How do you cover a protein surface where hydrophobic side chains sit right beside hydroxyls and charges? That is the problem posed by our target, a DUF3630 family protein from Rheinheimera. The site spans strands, a loop and helical segments, and any polar group we take away from water there needs something in return.

The target has this sequence: MSQPLQVTAFHVSTVYVNSGHVKKALAEQIPERLLLTPRVPATFADPFEPLKAWLQNINEFSQIQPEQGADWIQIRFYFQTQPFCLHYEHYSDCYWIDADSQASLVLLSQLAGFIASIEHNHRLSQP

We start from this 65-residue minibinder: NRMRRLLRRIILRMEKYGFISEDEMMDALEELATLETEEDFEDFNEKLSIMRLEGKLAAERAAAQ

This is the structural model for those sequences.
Amino acid sequence: MSQPLQVTAFHVSTVYVNSGHVKKALAEQIPERLLLTPRVPATFADPFEPLKAWLQNINEFSQIQPEQGADWIQIRFYFQTQPFCLHYEHYSDCYWIDADSQASLVLLSQLAGFIASIEHNHRLSQP
Amino acid sequence: NRMRRLLRRIILRMEKYGFISEDEMMDALEELATLETEEDFEDFNEKLSIMRLEGKLAAERAAAQ
């Protein structure tokens, strides 16, 4: 069993509603979900415990409800009182966050910025 | 280097699961071989993540038709 990463950070990217063409002007793009990329690939081990630990170590995330099946992980949580779900699929090896309400969709940009700020602050505090 | 070994395994798995073609896998392996810095590897890892997500979304759109 691999040790949970104490300093795991994600590169966060916004995925927009547009039909897969990223050449469109940014002003026409509406956020749909966040893509998370682990800074250090962890494809050798089941990411359930590391993902759970990552969420649990962030005070701004609450009501953390981890769930997993054979091929997937879904960890629901709240940010600024709105529901989100962190997903992982073994098949695609993808990590992403869906907004679980319309109010959550409005917060996606704020959530992305917050996650990015955690990554930056964590790196600065490293010995 | 560990990052190179990890990313190589990800590329092989992406082809195995059909997210990229054999030719795209070979191109990705070639690019991986040119990387030198930690930032290079982190940027490449993100590129691979985007490719997997785009492939997942494309498959979902195809199934909806």

All the structures and effects we discuss come from computation, and none from experiment.

At the outset, the binder's first helix lies against the target loop around P41 and reaches toward target H90 and Y91. Its third helix crosses the strands, from target H11 to W96. Each mutant is made from the best design so far and judged against it.

Should E46I be made, predicted recognition of the target will improve greatly. In the third helix, the glutamate rests against target H11 and hydrogen-bonds to target S13. Isoleucine gives up that bond, keeps H11 and adds target T37. We can infer that a compact, uncharged side chain suits this spot better than a carboxylate, which is costly to pull out of water. We carry E46I forward.

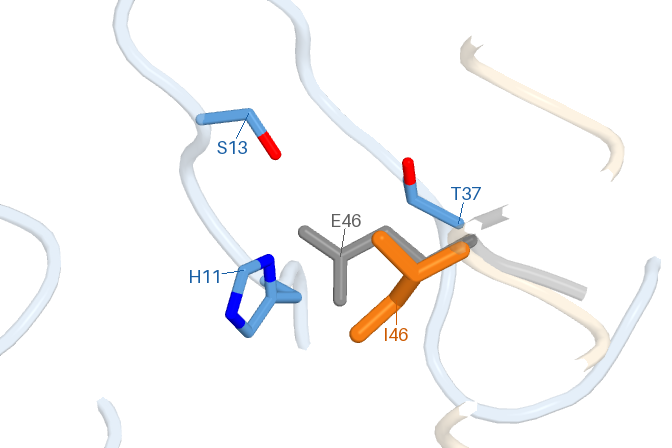
E46I beside target H11, S13 and T37, with the old side chain gray, the new one orange and target residues blue. Each close-up shows one of several predicted models, with close polar atoms joined by dashes; the text goes by what most predictions agree on, which may be fewer bonds.

When I10F is introduced into the best design so far, modelled binding declines sharply. The isoleucine, in the first helix, sits against target P41, whereas phenylalanine only grazes target D93. Elsewhere, binder R13 loses its hydrogen bond to the target H90 backbone, and binder Y17 and N45 lose their packing against target Y91 and P41, respectively. The larger ring seems to disturb how the binder is seated, so I10 stays.

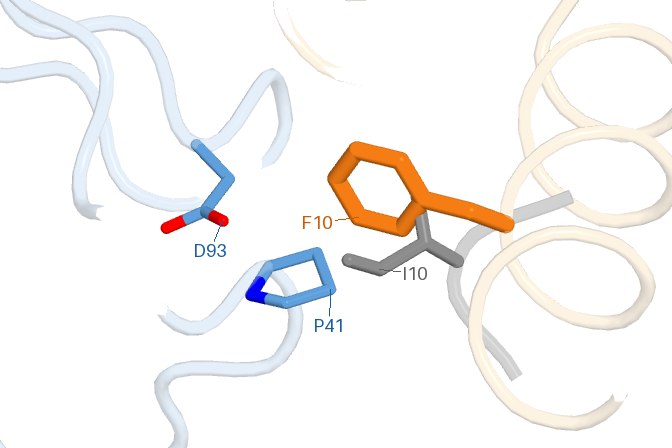
I10F with target P41 and D93.

Introduced next, R52E produces a large loss in predicted binding. From the third helix, arginine hydrogen-bonds to the backbone of target S92 and D93, and both lies against D93 and forms a salt bridge with it. The glutamate mutant cannot be placed reliably on the target. An acid near D93 may be unwelcome, but we have no dependable structure to confirm that. We keep arginine.

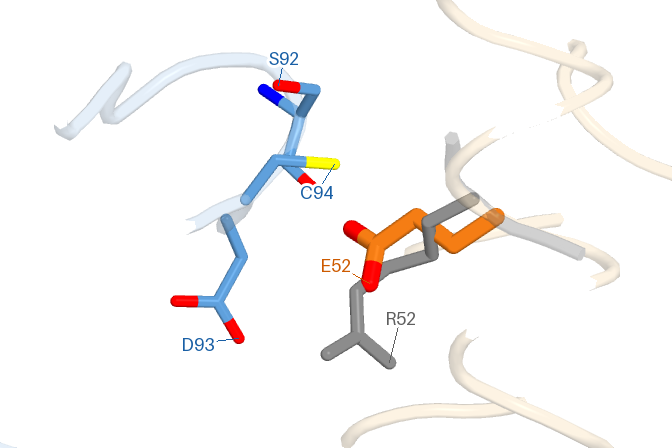
R52E laid onto the earlier design's pose, near target S92, D93 and C94.

With I50A applied, binding is expected to be maintained. This third-helix isoleucine only brushes target L35, and alanine does likewise, although binder L53 slips away from target V15. Apparently the isoleucine's bulk contributes little. With nothing gained, we leave it in place.

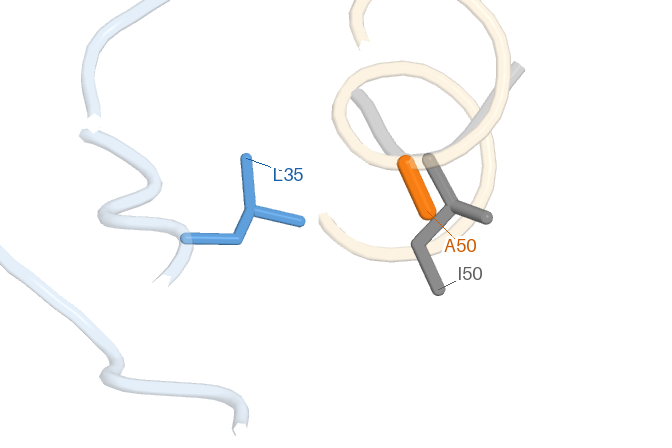
I50A next to target L35.

What L7F produces in the model is essentially unaltered binding. Leucine and phenylalanine both reach target P41 from the first helix, but with the ring present, binder I10 loses touch with that proline. This looks like a reshuffling of hydrophobic contact, and we retain L7.

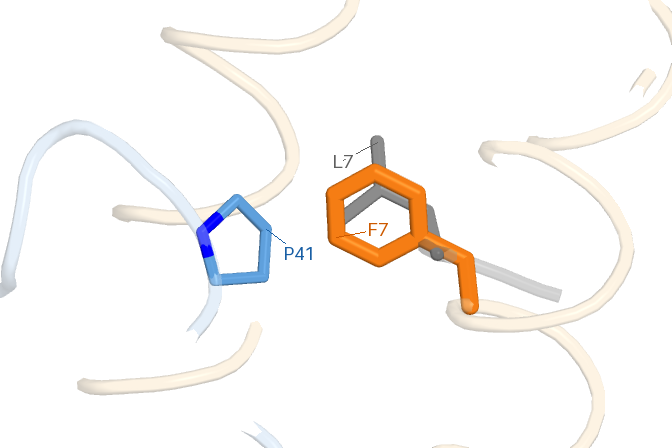
L7F beside target P41.

Should we make L53F, computed recognition of the target will improve. Leucine, in the third helix, covers target V15 and L35. Phenylalanine keeps those and extends to target R33, C94 and W96. Binder R52 also gains target C94, while binder I10 and K56 lose target P41 and S92, respectively. A broad, flat ring plausibly covers this stretch of strands more fully. L53F joins E46I.

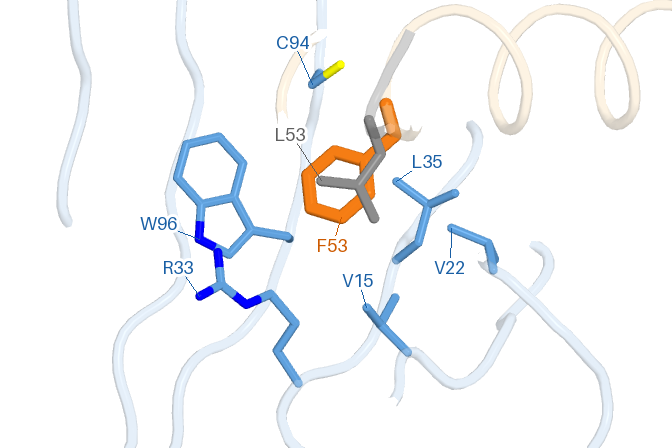
L53F among target V15, R33, L35, C94 and W96.

When I50E is introduced, predicted binding improves. Where isoleucine merely skims target S13 and L35, glutamate settles against both and hydrogen-bonds to S13. Binder K56 also comes to rest against target E89. Recall that alanine makes little difference here, which suggests that the gain comes from reaching the serine hydroxyl with an acceptor. The best design so far is now E46I+I50E+L53F.

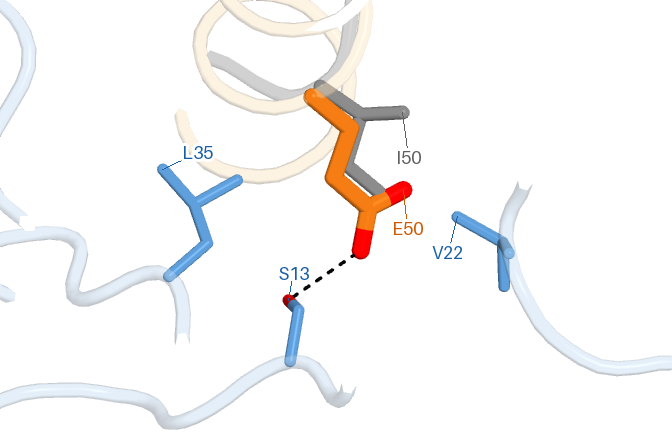
I50E with target S13, V22 and L35.

Introduced into that design, I46T produces no real change in modelled binding. Threonine holds target H11 but lets go of T37. Elsewhere, binder R9 meets target F44, binder E42 pairs with target R39, and binder R52 leaves target C94. Those shifts may offset one another, or being small and uncharged may matter more here than touching T37. We stay with isoleucine.

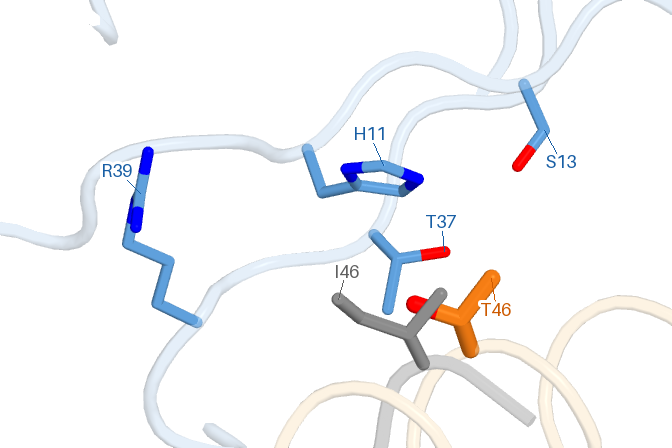
I46T near target H11, S13, T37 and R39.

With Y17L applied, binding is expected to be reduced. Either side chain lies against target Y91 from the first helix, but in the mutant, binder R52 no longer packs against target D93. Tyrosine may fit its aromatic partner in a way that leucine cannot reproduce. We keep Y17.

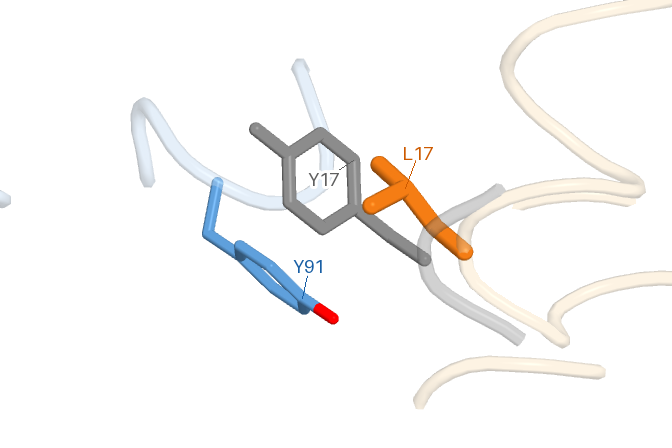
Y17L beside target Y91.

What R52Y produces is far weaker predicted binding. Arginine's backbone hydrogen bonds to target S92 and D93, its salt bridge to D93 and its contact with C94 give way to a complex with no trustworthy arrangement. Perhaps a rigid ring fits poorly where the flexible arginine lies, but that is conjecture. We set this mutant aside.

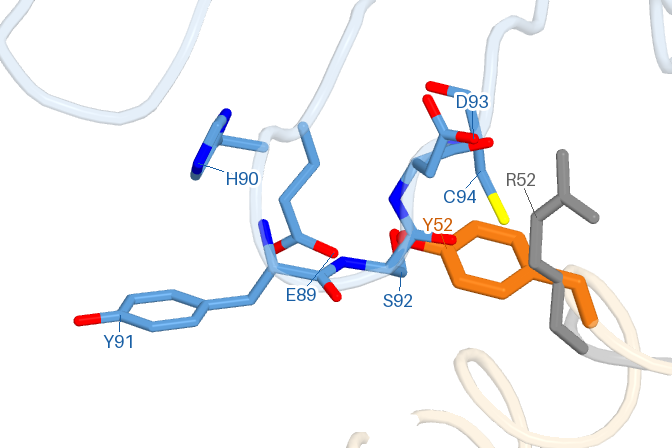
R52Y superimposed on the earlier design's pose, with target E89 through C94.

Should R52I be made, predicted recognition will continue roughly unaltered. That is striking, because isoleucine gives up arginine's polar bonds and hardly reaches target S92 and C94. Meanwhile, binder M14 comes against target S92, and binder E42 forms a salt bridge with target R39. These gains may compensate, so arginine's bonds are not indispensable in the model. Lacking an improvement, we still keep R52.

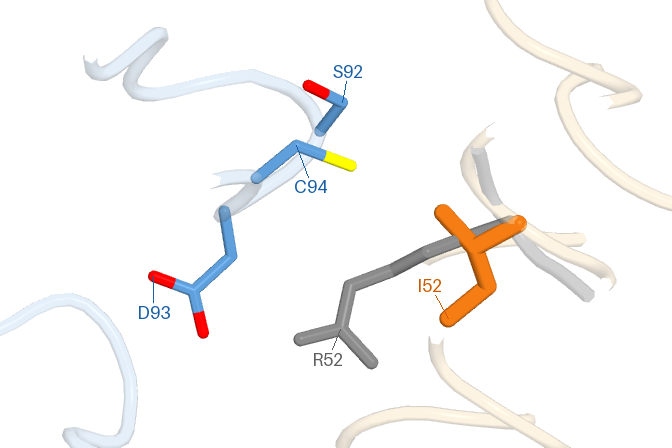
R52I near target S92, D93 and C94.

When F19Y is introduced, computed binding holds steady. This residue in the binder's loop leans on target Y91 and S92 with or without the hydroxyl. Binder E54 gains contact with target V22, including a hydrogen bond to its backbone, yet no net benefit follows. The shared ring probably does the local work, and F19 remains.

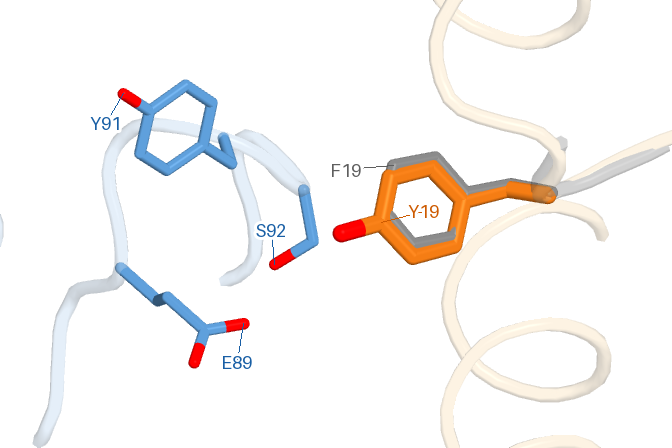
F19Y with target E89, Y91 and S92.

Introduced into the best design so far, L57F produces a large loss in predicted binding. Leucine, late in the third helix, lightly touches target V15 and R33, while phenylalanine lies against target G20 instead. The ring may be hard to accommodate where leucine sits, though these contacts do not explain so large a loss. We retain L57.

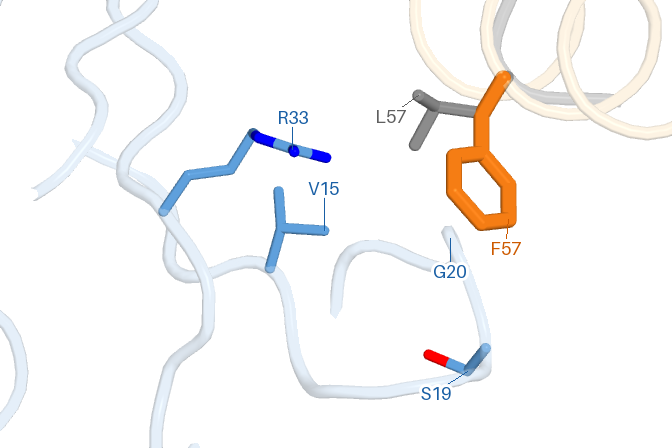
L57F among target V15, S19, G20 and R33.

With R52Q applied, binding is expected to be greatly reduced. Glutamine can donate hydrogen bonds, but it lacks the reach and charge that arginine brings to target S92 and D93, and no convincing bound structure emerges. Lost charge cannot be the whole explanation, since isoleucine is tolerated. Perhaps glutamine loses the polar network without finding any compensation. Arginine stays.

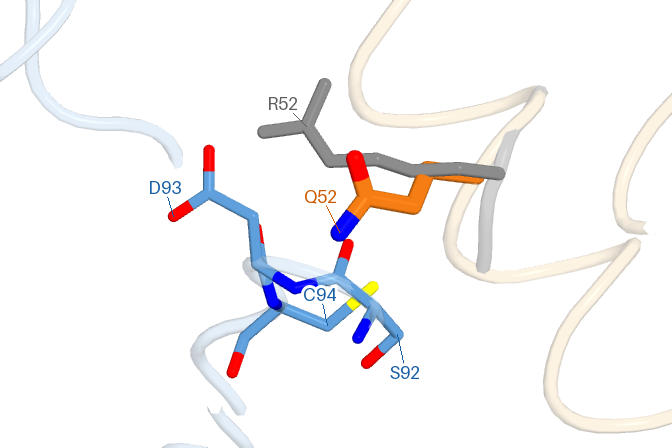
R52Q placed on the earlier design's pose, beside target S92, D93 and C94.

What L6V produces is much the same modelled binding. In the first helix, leucine spans target P41 and T43, and the shorter valine reaches only P41. Binder E42 gains a salt bridge to target R39, while binder K56 loses its packing against target E89. Covering the proline appears sufficient here, but we have no reason to replace L6.

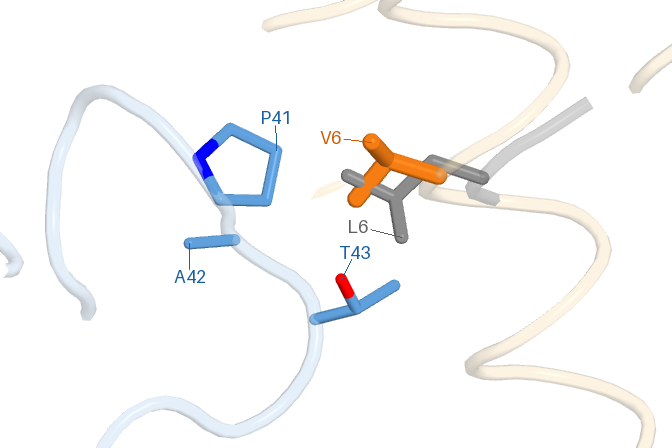
L6V with target P41, A42 and T43.

Should Y17W be made, predicted recognition will deteriorate. Tryptophan still rests on target Y91 and even adds a hydrogen bond to it through the binder backbone. Binder E42 pairs with target R39, and binder R52 loses target C94. The contacts offer no clear explanation, but with leucine also falling short, tyrosine's size and shape seem the better match. We keep it.

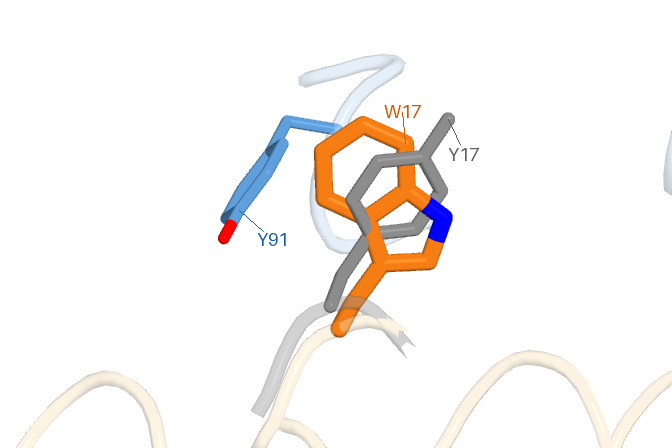
Y17W next to target Y91.

When F19H is introduced, modelled binding stays about level. Histidine preserves the loop's contact with target Y91 and S92, although binder K56 sits less closely against target E89. Taken with the tyrosine result, this suggests that the position accepts flat rings of quite different polarity. We continue with phenylalanine.

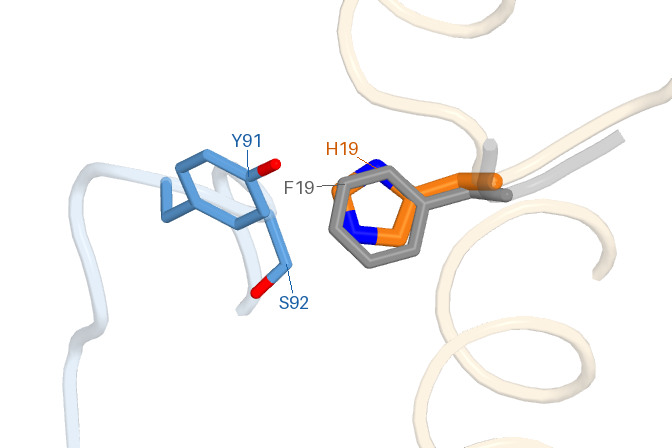
F19H beside target Y91 and S92.

Introduced into the third helix, K56R produces a loss in computed binding. Lysine lies along target E89, S92, C94 and W96 and forms a salt bridge with E89. Arginine keeps E89 and W96, but leaves S92 and C94 and brings its positive charge close to target R33. That repulsion and the lost packing may outweigh gains elsewhere, including a salt bridge from binder E60 to the same R33. We retain lysine.

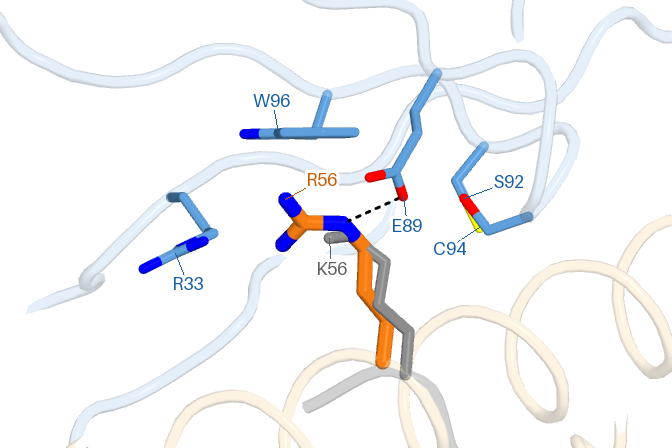
K56R among target R33, E89, S92, C94 and W96.

The best design overall, then, is E46I+I50E+L53F. It is predicted to bind far better than the starting design, and its interface is modelled with confidence.

Here is its sequence: NRMRRLLRRIILRMEKYGFISEDEMMDALEELATLETEEDFEDFNIKLSEMRFEGKLAAERAAAQ

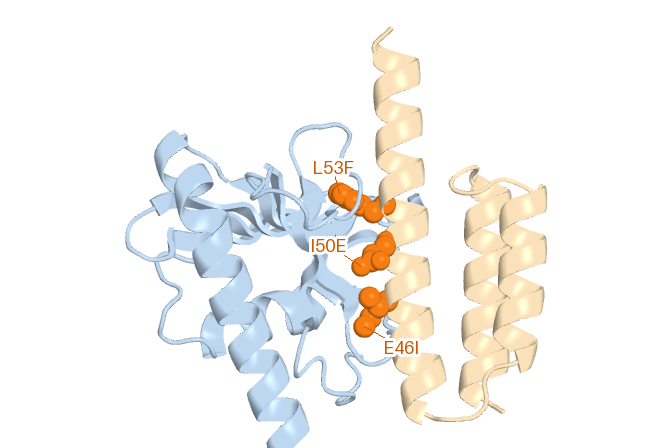
The whole final complex, with the target pale blue, the binder pale orange and the side chains changed by E46I+I50E+L53F as orange spheres.

So what does this target want from a binder? Along the binder's third helix, the predictions favor a compact, uncharged residue at 46, isoleucine or threonine, against target H11. They favor glutamate at 50 to hydrogen-bond with target S13, phenylalanine at 53 over the patch around target L35 and W96, and lysine at 56 beside target E89. At 52, arginine engages target S92 and D93, and isoleucine is the only tolerated replacement among those tried. Binder E42, N45 and S49 add polar contacts whose importance remains untested.

On the binder's first helix and the loop after it, the predictions favor tyrosine at 17 against target Y91. They accept leucine or valine at 6, which joins binder M3 over target P41, and any of the rings tried at 19. What they advise avoiding is glutamate at 46, phenylalanine at 10 or 57, leucine or tryptophan at 17, arginine at 56, and glutamate, glutamine or tyrosine at 52.